# Point mutations in a nanobody designed against thymidylate kinase

The target was thymidylate kinase from Alphaproteobacteria: MSGILITFEGGEGSGKTTQIQSLVKWLESEFSNTELVVTREPGGTEGAELIRDLLVRGASDRWQPITEALLMSASRHEHIKNVIEPALAQNKIVISDRFFDSTTIYQGIVGGVDAQAVATLTKLACGNVIPDLTFLMDMDAKVGLARAGNRDDDETRFEEKGLSFHQKVRDAFLKLAHMNENRFVIVDATKTTSEIADIIRNKVATLVAMKDAG

The starting binder was a nanobody (VHH): EVQLVESGGGVVQPGRSLRLSCAASGFTLRETYMHWVRQAPGKGLEWIGNIQDEGDTDYNPSLKSLVTISRDDSTNTLYLQMNSLRAEDTAIYYCARQALAIVVKGNPIEYLDRWGKGTLVTVSS

This is the structural model for those sequences.
């Protein structure tokens, strides 16, 4: 079986970590002879963790959008060369919590960095590494805000600003997924953990079966 | 500089409860998975459990009814609550941080990239 790259994308708090862990437990049970790598971005190596610190410390929204995209891409390149590429070359299944689609959405479409610049940064960072399967954990913005808090009218101004941003991120992810239907699976993140896990497991089982056909 | 410092160990009578603390510096606890591990005299490392970045916990099945892991994000401090202590719970207790990228293996201890110095708990009458 050749190496497989599976990525999880979605807005903040969409349950990616929970579903990754559920998928890992299932893969260990069903494919016990296949080695698994679980990782996330930004980070995943000592050098990429240093770059992550720059991105997450202080008010990260103080970075110019292109600076943020450059830092994300630098972290990604270290991660690709030291973790993802070696694991794929050894025919492992790699599961990443976020990958280059996050930069396309957050720094590109939402953040305003030119689309050609983002595409160039992605090519430099990743080379020919493309996910075989990407799960988009899609959550209605109102549901996401309700999960974040149960406040009354006094928070309407902030929820409206938060709603607008989350709606823009969600809409951008959905558009990207529709333009790349060959690798994206849109998952309704408001379903139960068990329901979502079943959807993910079925898609991954099909992918593994396709990679084993030979 | 990443540092993890355990405290709260000492001598405790069987049947009592004890809470251990782990103060973290150089990183934010809630951005990582944090683990507790113990080593009884003359034995290997035993994984106790973890707390995940979103707050969910996972425990060694043999210890699940006896322990609770929690964290206080405002003080960047990890806790291990232990109840109904027995002589066999005598051990050095470590807190440890999970690496961001892991090769999945059967033993969670293999994922840990930063360790505290440990704190000794002795359960003795």
């Amino acid at each position: 079986m050749s190496g497989i790259l599976i990525t999880f994308e979605g807005g903040e708090g969409s349950g990616k970590t929970t579903q990754i862990q559920s998928l890992v437990k299932w893969l260990e049970s069903e494919f016990s002879n296949t080695e698994l790598v679980v990782t996330r971005e930004p980070g995943g190596t000592e050098g990429a963790e240093l770059i992550r610190d720059l991105l997450v410390r202080g008010a990260s929204d103080r970075w110019q959008p292109i600076t943020e995209a450059l830092l994300m891409s630098a972290s990604r390149h270290e991660h690709i060369k030291n973790v993802i590429e070696p694991a794929l070359a050894q025919n492992k299944i790699v599961i990443s919590d976020r990958f280059f689609d996050s930069t396309t959405i957050y720094q590109g479409i939402v953040g305003g960095v030119d689309a050609q610049a983002v595409a160039t940064l992605t090519k430099l960072a990743c080379g020919n590494v493309i996910p075989d399967l990407t799960f988009l954990m899609d959550m209605d913005a109102k549901v996401g805000l309700a999960r974040a808090g149960n406040r009354d009218d006094d928070e309407t101004r902030f929820e409206e600003k938060g709603l607008s941003f989350h709606q823009k991120v969600r809409d951008a992810f959905l558009k990207l997924a529709h333009m790349n239907e060959n690798r994206f699976v849109i998952v309704d993140a408001t379903k139960t953990t068990s329901e979502i896990a079943d959807i993910i497991r079925n898609k991954v089982a099909t992918l593994v079966a396709m990679k084993d056909a030979g | 500089e990443v540092q993890l410092v355990e405290s709260g160990g000492g001598v405790v009578q069987p049947g009592r409860s004890l809470r251990l603390s782990c103060a973290a510096s150089g990183f934010t606890l809630r951005e990582t998975y944090m683990h507790w591990v113990r080593q009884a005299p003359g034995k290997g490392l035993e994984w106790i459990g973890n707390i995940q970045d979103e707050g969910d916990t996972d425990y060694n099945p043999s210890l699940k009814s006896l322990v609770t892991i929690s964290r206080d994000d405002s003080t960047n401090t990890l806790y291990l609550q232990m109840n109904s202590l027995r002589a066999e719970d005598t051990a050095i207790y470590y807190c440890a941080r999970q690496a961001l990228a892991i090769v999945v293996k059967g033993n969670p201890i293999e994922y840990l990239d930063r360790w505290g110095k440990g704190t000794l708990v002795t359960v003795s009458s």

Residues are numbered sequentially along each chain, not by an antibody scheme. All structures and changes in binding were computed, and none was measured in the laboratory.

The site centred on a target strand, L36 to R40, with its neighbouring loop and helices. The binder's CDR3 ran along this strand, I102 and V104 forming backbone hydrogen bonds with target V38 and L36, while binder L100 and A101 lay against target G44. Binder E31 and D53 engaged target R40, and binder Y33 and Q52 hydrogen-bonded to target Q21.

## 1. E31S

The E31S mutant was predicted to lose affinity relative to the starting design, which remained the incumbent. E31, in CDR1, had formed a backbone hydrogen bond to target R40. Serine could in principle keep that bond, so the acidic side chain may have mattered, but the mutant could not be placed reliably enough to tell.

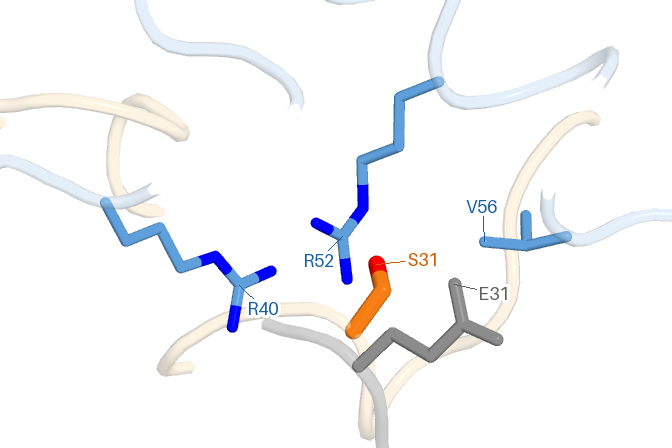
E31S laid onto the earlier pose, with the old side chain in gray, the new in orange and target R40, R52 and V56 in blue. In every panel, a dashed line is a polar contact in that particular model; the text goes by what most predictions agree on, which may be fewer bonds.

## 2. I102Y

I102Y, in CDR3, came out about level with the incumbent in predicted binding and was not kept. Tyrosine preserved both the backbone pairing and the packing with target V38, suggesting room for a larger side chain. The hydrogen bond from binder Y33 to target Q21 disappeared without evident cost.

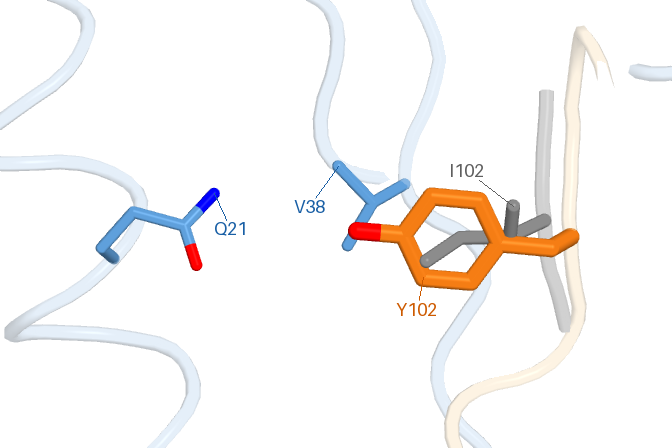
I102Y with target Q21 and V38.

## 3. V104M

For V104M, predicted binding was down. The CDR3 valine had nestled among target V24, E28, L36 and V38, whereas the mutant had no dependable modelled position. A short, branched side chain probably fitted this junction of helix and strand better than a long one.

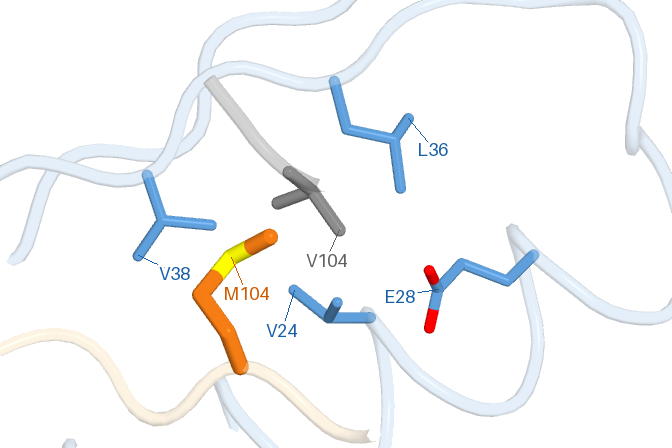
V104M laid onto the earlier pose, with target V24, E28, L36 and V38.

## 4. T32Y

Set against the incumbent, T32Y was far superior in computed binding and was carried forward. The CDR1 threonine had made no consistent contact, but tyrosine rested against target E49. Binder D53 also gained packing with target R40, as did binder L100 with target R52. The ring plausibly filled a gap that threonine could not span and helped seat nearby residues.

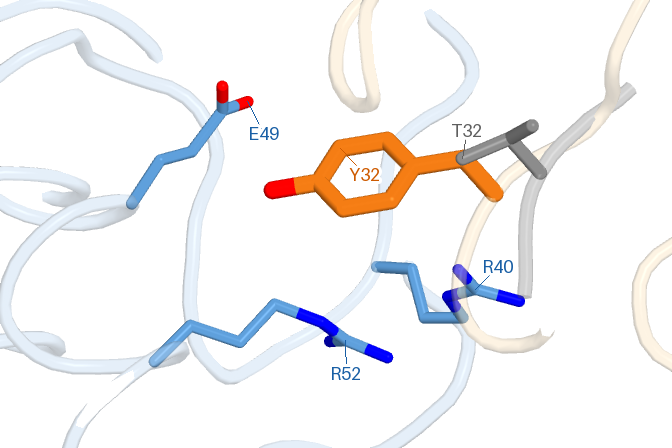
T32Y with target R40, E49 and R52.

## 5. L100E

The L100E mutant suffered a large loss of predicted affinity. In the incumbent, this CDR3 leucine lay against target G43, E49 and R52, and with glutamate no reliable complex emerged. Partly burying a carboxylate beside target E49 was probably too costly, even with an arginine nearby.

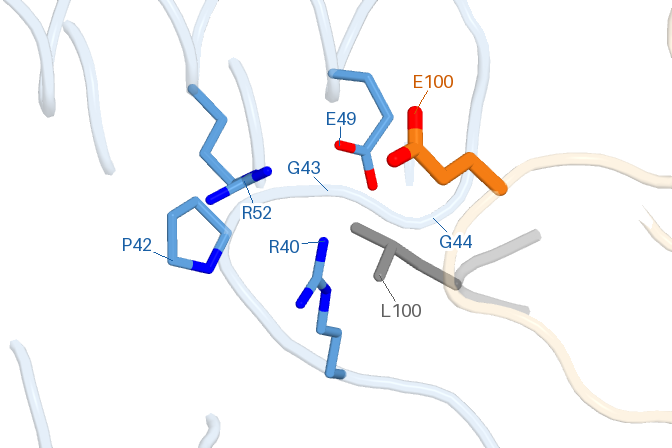
L100E with target R40, G43, G44, E49 and R52.

## 6. V103I

V103I was modelled as roughly level with the incumbent, and valine stayed. Either residue at this CDR3 position only grazed target E35, L36, V37 and K92, so the extra carbon apparently had little to engage. Binder L100 exchanged its contact with target G43 for one with R40.

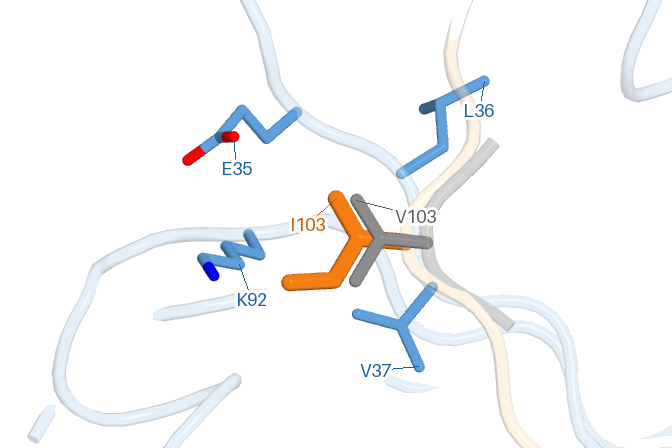
V103I with target E35, L36, V37 and K92.

## 7. I102Y on the T32Y background

For I102Y in the presence of T32Y, predicted binding was essentially flat, and isoleucine was retained. Backbone pairing and packing with target V38 were again preserved. The agreement across both backgrounds suggested that the ring offered nothing beyond what isoleucine already supplied.

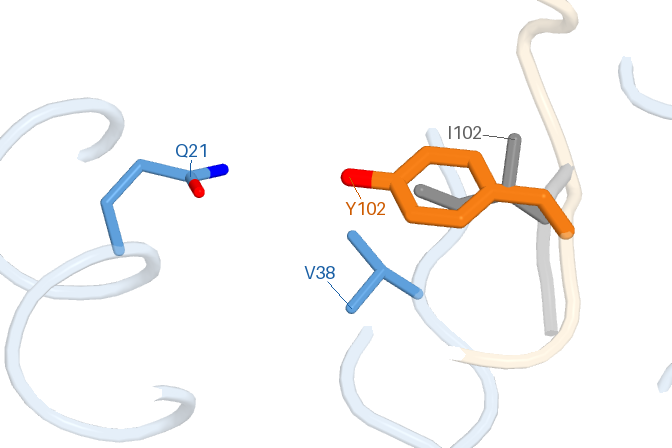
I102Y beside target Q21 and V38.

## 8. R114K

Compared with the incumbent, R114K was practically indistinguishable in computed binding and was not adopted. The CDR3 arginine had no stable partner on the target, while lysine formed a salt bridge with target E46. Binder D53 meanwhile lost its packing against target R40. The changes may have cancelled, or the bridge may have been worth little, as is common for ion pairs exposed to water.

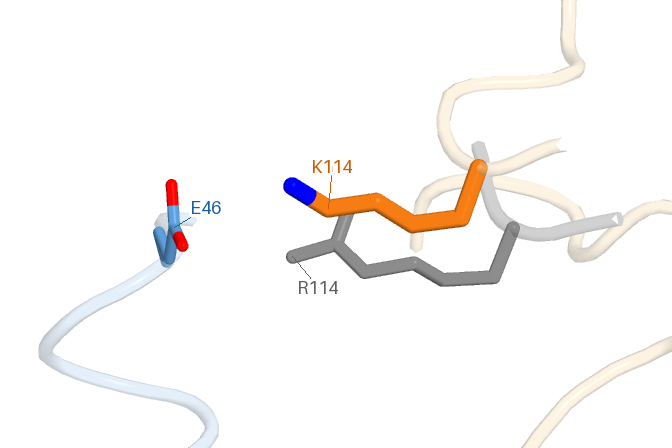
R114K with target E46.

## 9. V104F

The V104F mutant was predicted to lose a great deal of affinity. Like valine, phenylalanine contacted target V24, E28 and L36 and kept the backbone bond to L36. Elsewhere, binder Y32 lost its packing with target E49, and binder L100 gained contact with target R40. Taken with V104M, this suggested that extra bulk at 104 shifted the binder and disturbed other parts of the interface.

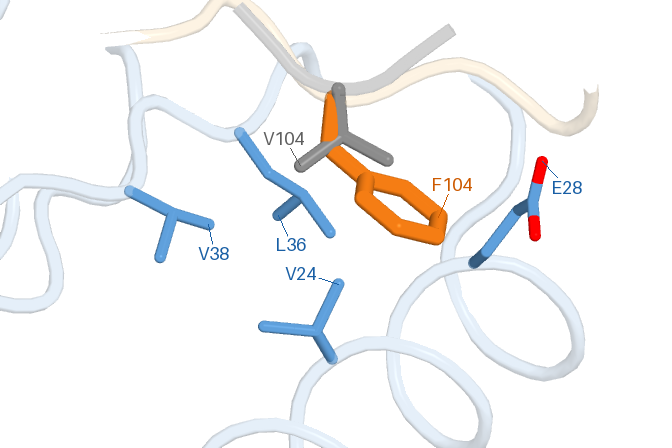
V104F with target V24, E28, L36 and V38.

## 10. L100I

L100I came out ahead in predicted binding and joined T32Y in the new incumbent. Isoleucine kept leucine's contacts with target G43, E49 and R52 and added R40 and G44, although binder D53 no longer packed against target R40. Branching nearer the backbone seemed to suit this target loop, whose glycines allow a close approach.

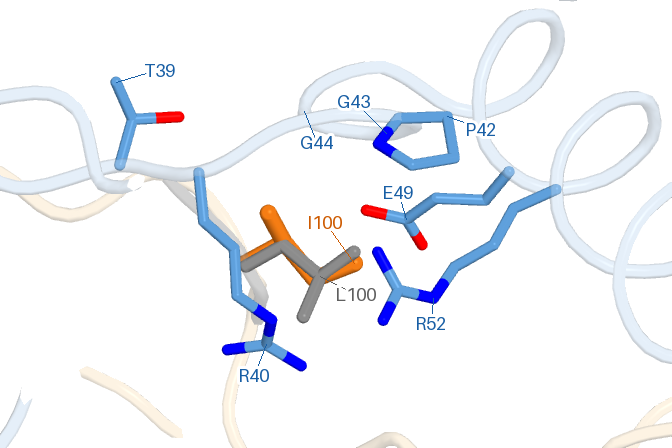
L100I with target R40, G43, G44, E49 and R52.

## 11. E54R

For E54R, in CDR2, predicted binding was sharply down. Both side chains merely brushed target T17, so local contacts did not explain the result. Farther away, target E49 lost its salt bridge with binder R97, along with its proximity to the like-charged binder D113. The charge reversal may have altered how the whole binder sat.

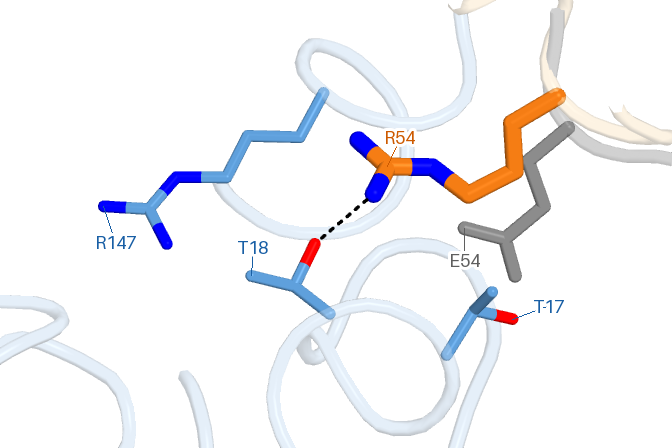
E54R with target T17, T18 and R147.

## 12. E31Y

Against the incumbent, E31Y was inferior in modelled binding. By this stage binder E31 formed a salt bridge with target R52 and touched target V56, besides its backbone bond to target R40. Tyrosine kept that bond and leaned on R52 but gave up the bridge and the V56 contact. Binder R97 and D113 also parted from target E49, and binder I100 from target G43. Aromatic packing appeared to be a poor substitute for charge pairing.

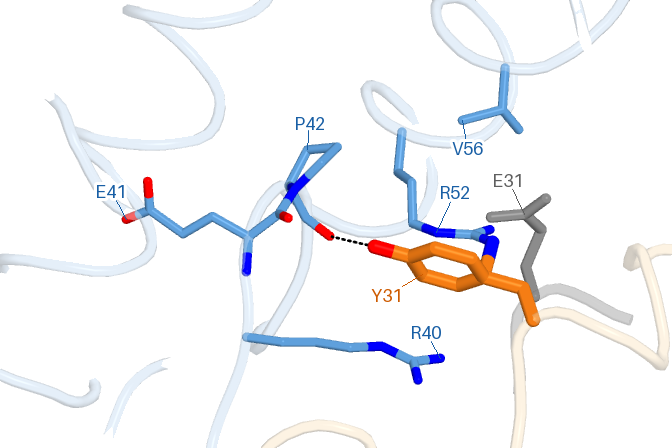
E31Y with target R40, R52 and V56.

## 13. I102K

The I102K mutant lost much of its predicted affinity. Isoleucine had paired with the backbone of target V38 and packed against it, but the lysine mutant gave no trustworthy arrangement. Since tyrosine had been tolerated, the likely problem was a charge against a nonpolar part of the strand, rather than size.

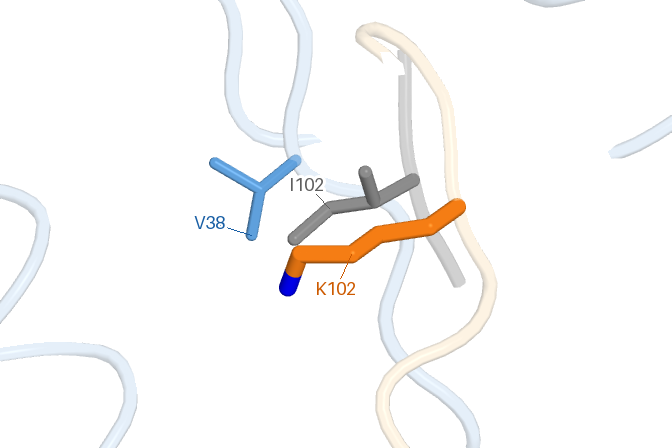
I102K with target V38.

## 14. Q52N

Q52N fell behind the incumbent in computed binding. The CDR2 glutamine had hydrogen-bonded to target Q21, whereas asparagine only skimmed target T17 and Q21. Binder Y33 also lost its bond to Q21, and binder R97 and D113 lost their contacts with target E49. With one methylene fewer, the amide probably could not reach its partner.

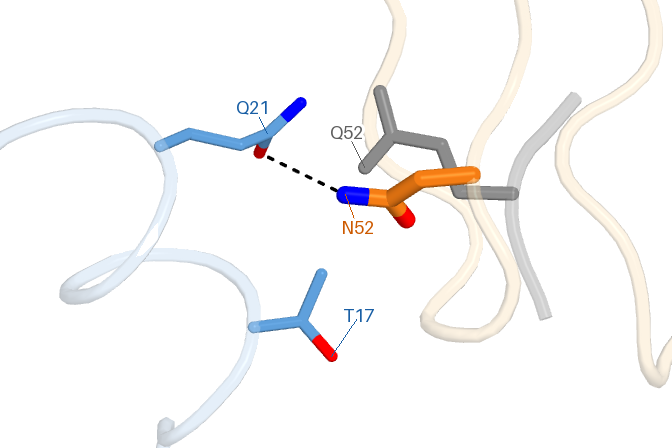
Q52N with target T17 and Q21.

## 15. E31M

For E31M, predicted binding was down by a wide margin. Methionine made backbone hydrogen bonds to target R40 and R52 and lay against R52 and V56, but could not form the salt bridge. Binder D53 gained packing with target R40, while binder Y33 and A101 lost contacts with target Q21 and G44, respectively. Serine, tyrosine and methionine had all fared worse than glutamate, pointing to negative charge as the useful property.

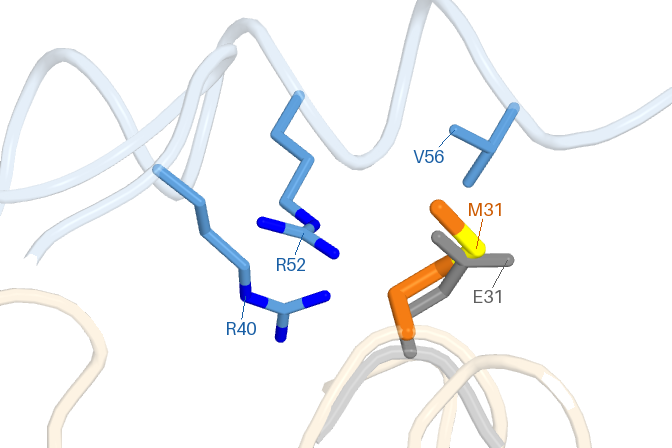
E31M with target R40, R52 and V56.

## 16. Y33F

Compared with the incumbent, Y33F was superior in predicted binding and was carried forward. Removing the hydroxyl from this CDR1 residue ended its hydrogen bond to target Q21, and the ring settled against target T17 instead. That bond had already looked dispensable in mutant 2, and it may not have repaid the cost of stripping water from the hydroxyl.

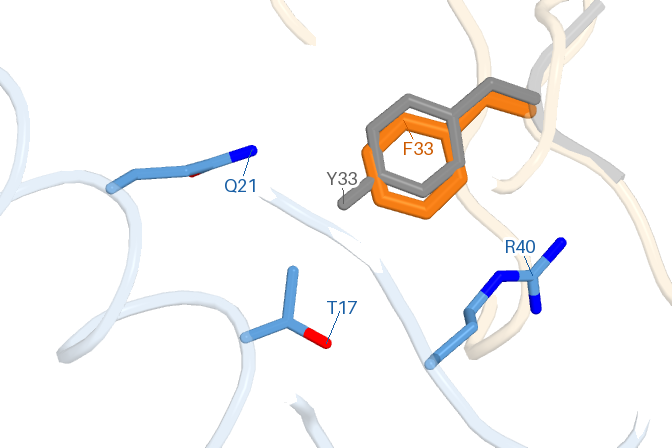
Y33F with target T17, Q21 and R40.

## 17. R30Y

The R30Y mutant was predicted to lose affinity. The CDR1 arginine had made glancing contact with target D152, D154 and T156, while tyrosine only brushed target D153. Binder E54 no longer lay close to the like-charged target E12, yet no net benefit followed. Arginine may have supplied a longer-range attraction to the aspartate-rich loop.

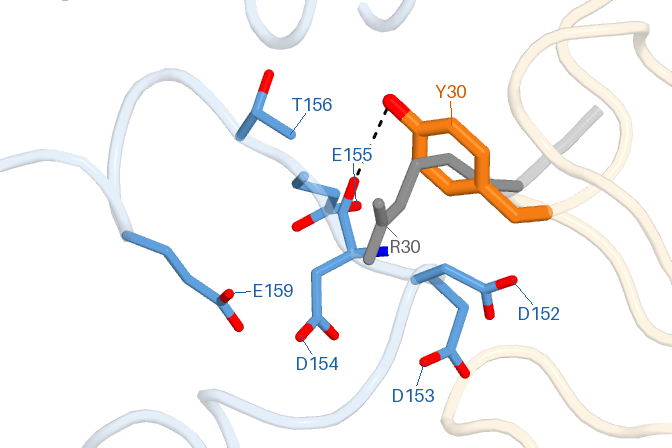
R30Y with target D152, D153, D154 and T156.

## The best design

The best design combined T32Y, L100I and Y33F, and its sequence was: EVQLVESGGGVVQPGRSLRLSCAASGFTLREYFMHWVRQAPGKGLEWIGNIQDEGDTDYNPSLKSLVTISRDDSTNTLYLQMNSLRAEDTAIYYCARQAIAIVVKGNPIEYLDRWGKGTLVTVSS

It was predicted to bind far better than the starting design, and its interface was modelled with confidence. Binder Y32 both packed against and hydrogen-bonded to target E49. Binder E31, D53, D56 and R97 formed salt bridges with target R52, R40, R151 and E49, respectively. Like charges remained close in places, with binder E54 near target E12 and binder D113 near target E49.

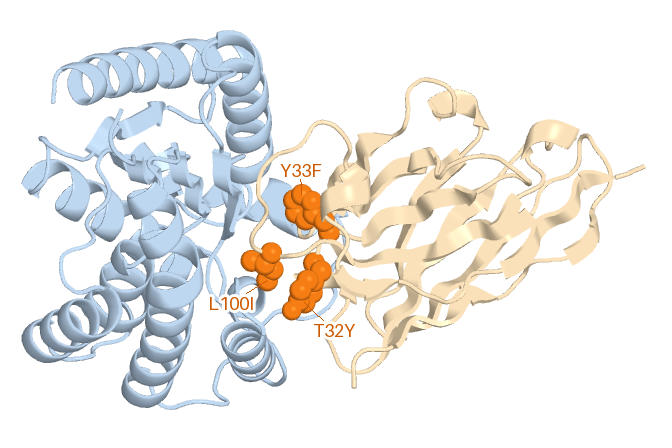
The whole final complex, with the target in pale blue, the binder in pale orange and the side chains that differ from the start as orange spheres.

## What the target wants from a binder

The predictions favored a CDR3 that paired its backbone with target L36 and V38 and presented well-fitted nonpolar side chains. This meant isoleucine at binder position 100 against the glycine loop, isoleucine or tyrosine at 102, and a compact valine at 104. In CDR1, they favored glutamate at 31 to pair with target R52, tyrosine at 32 to reach target E49, and phenylalanine at 33 against target T17. In CDR2, glutamine at 52 had the length to bond with target Q21.

Conservative changes at binder positions 103 and 114 made little computed difference. The predictions argued against glutamate at 100, lysine at 102, added bulk at 104, a neutral residue at 31 and a shorter amide at 52. They also favored keeping binder R30 and E54, whose charges appeared to matter despite little direct contact with the target.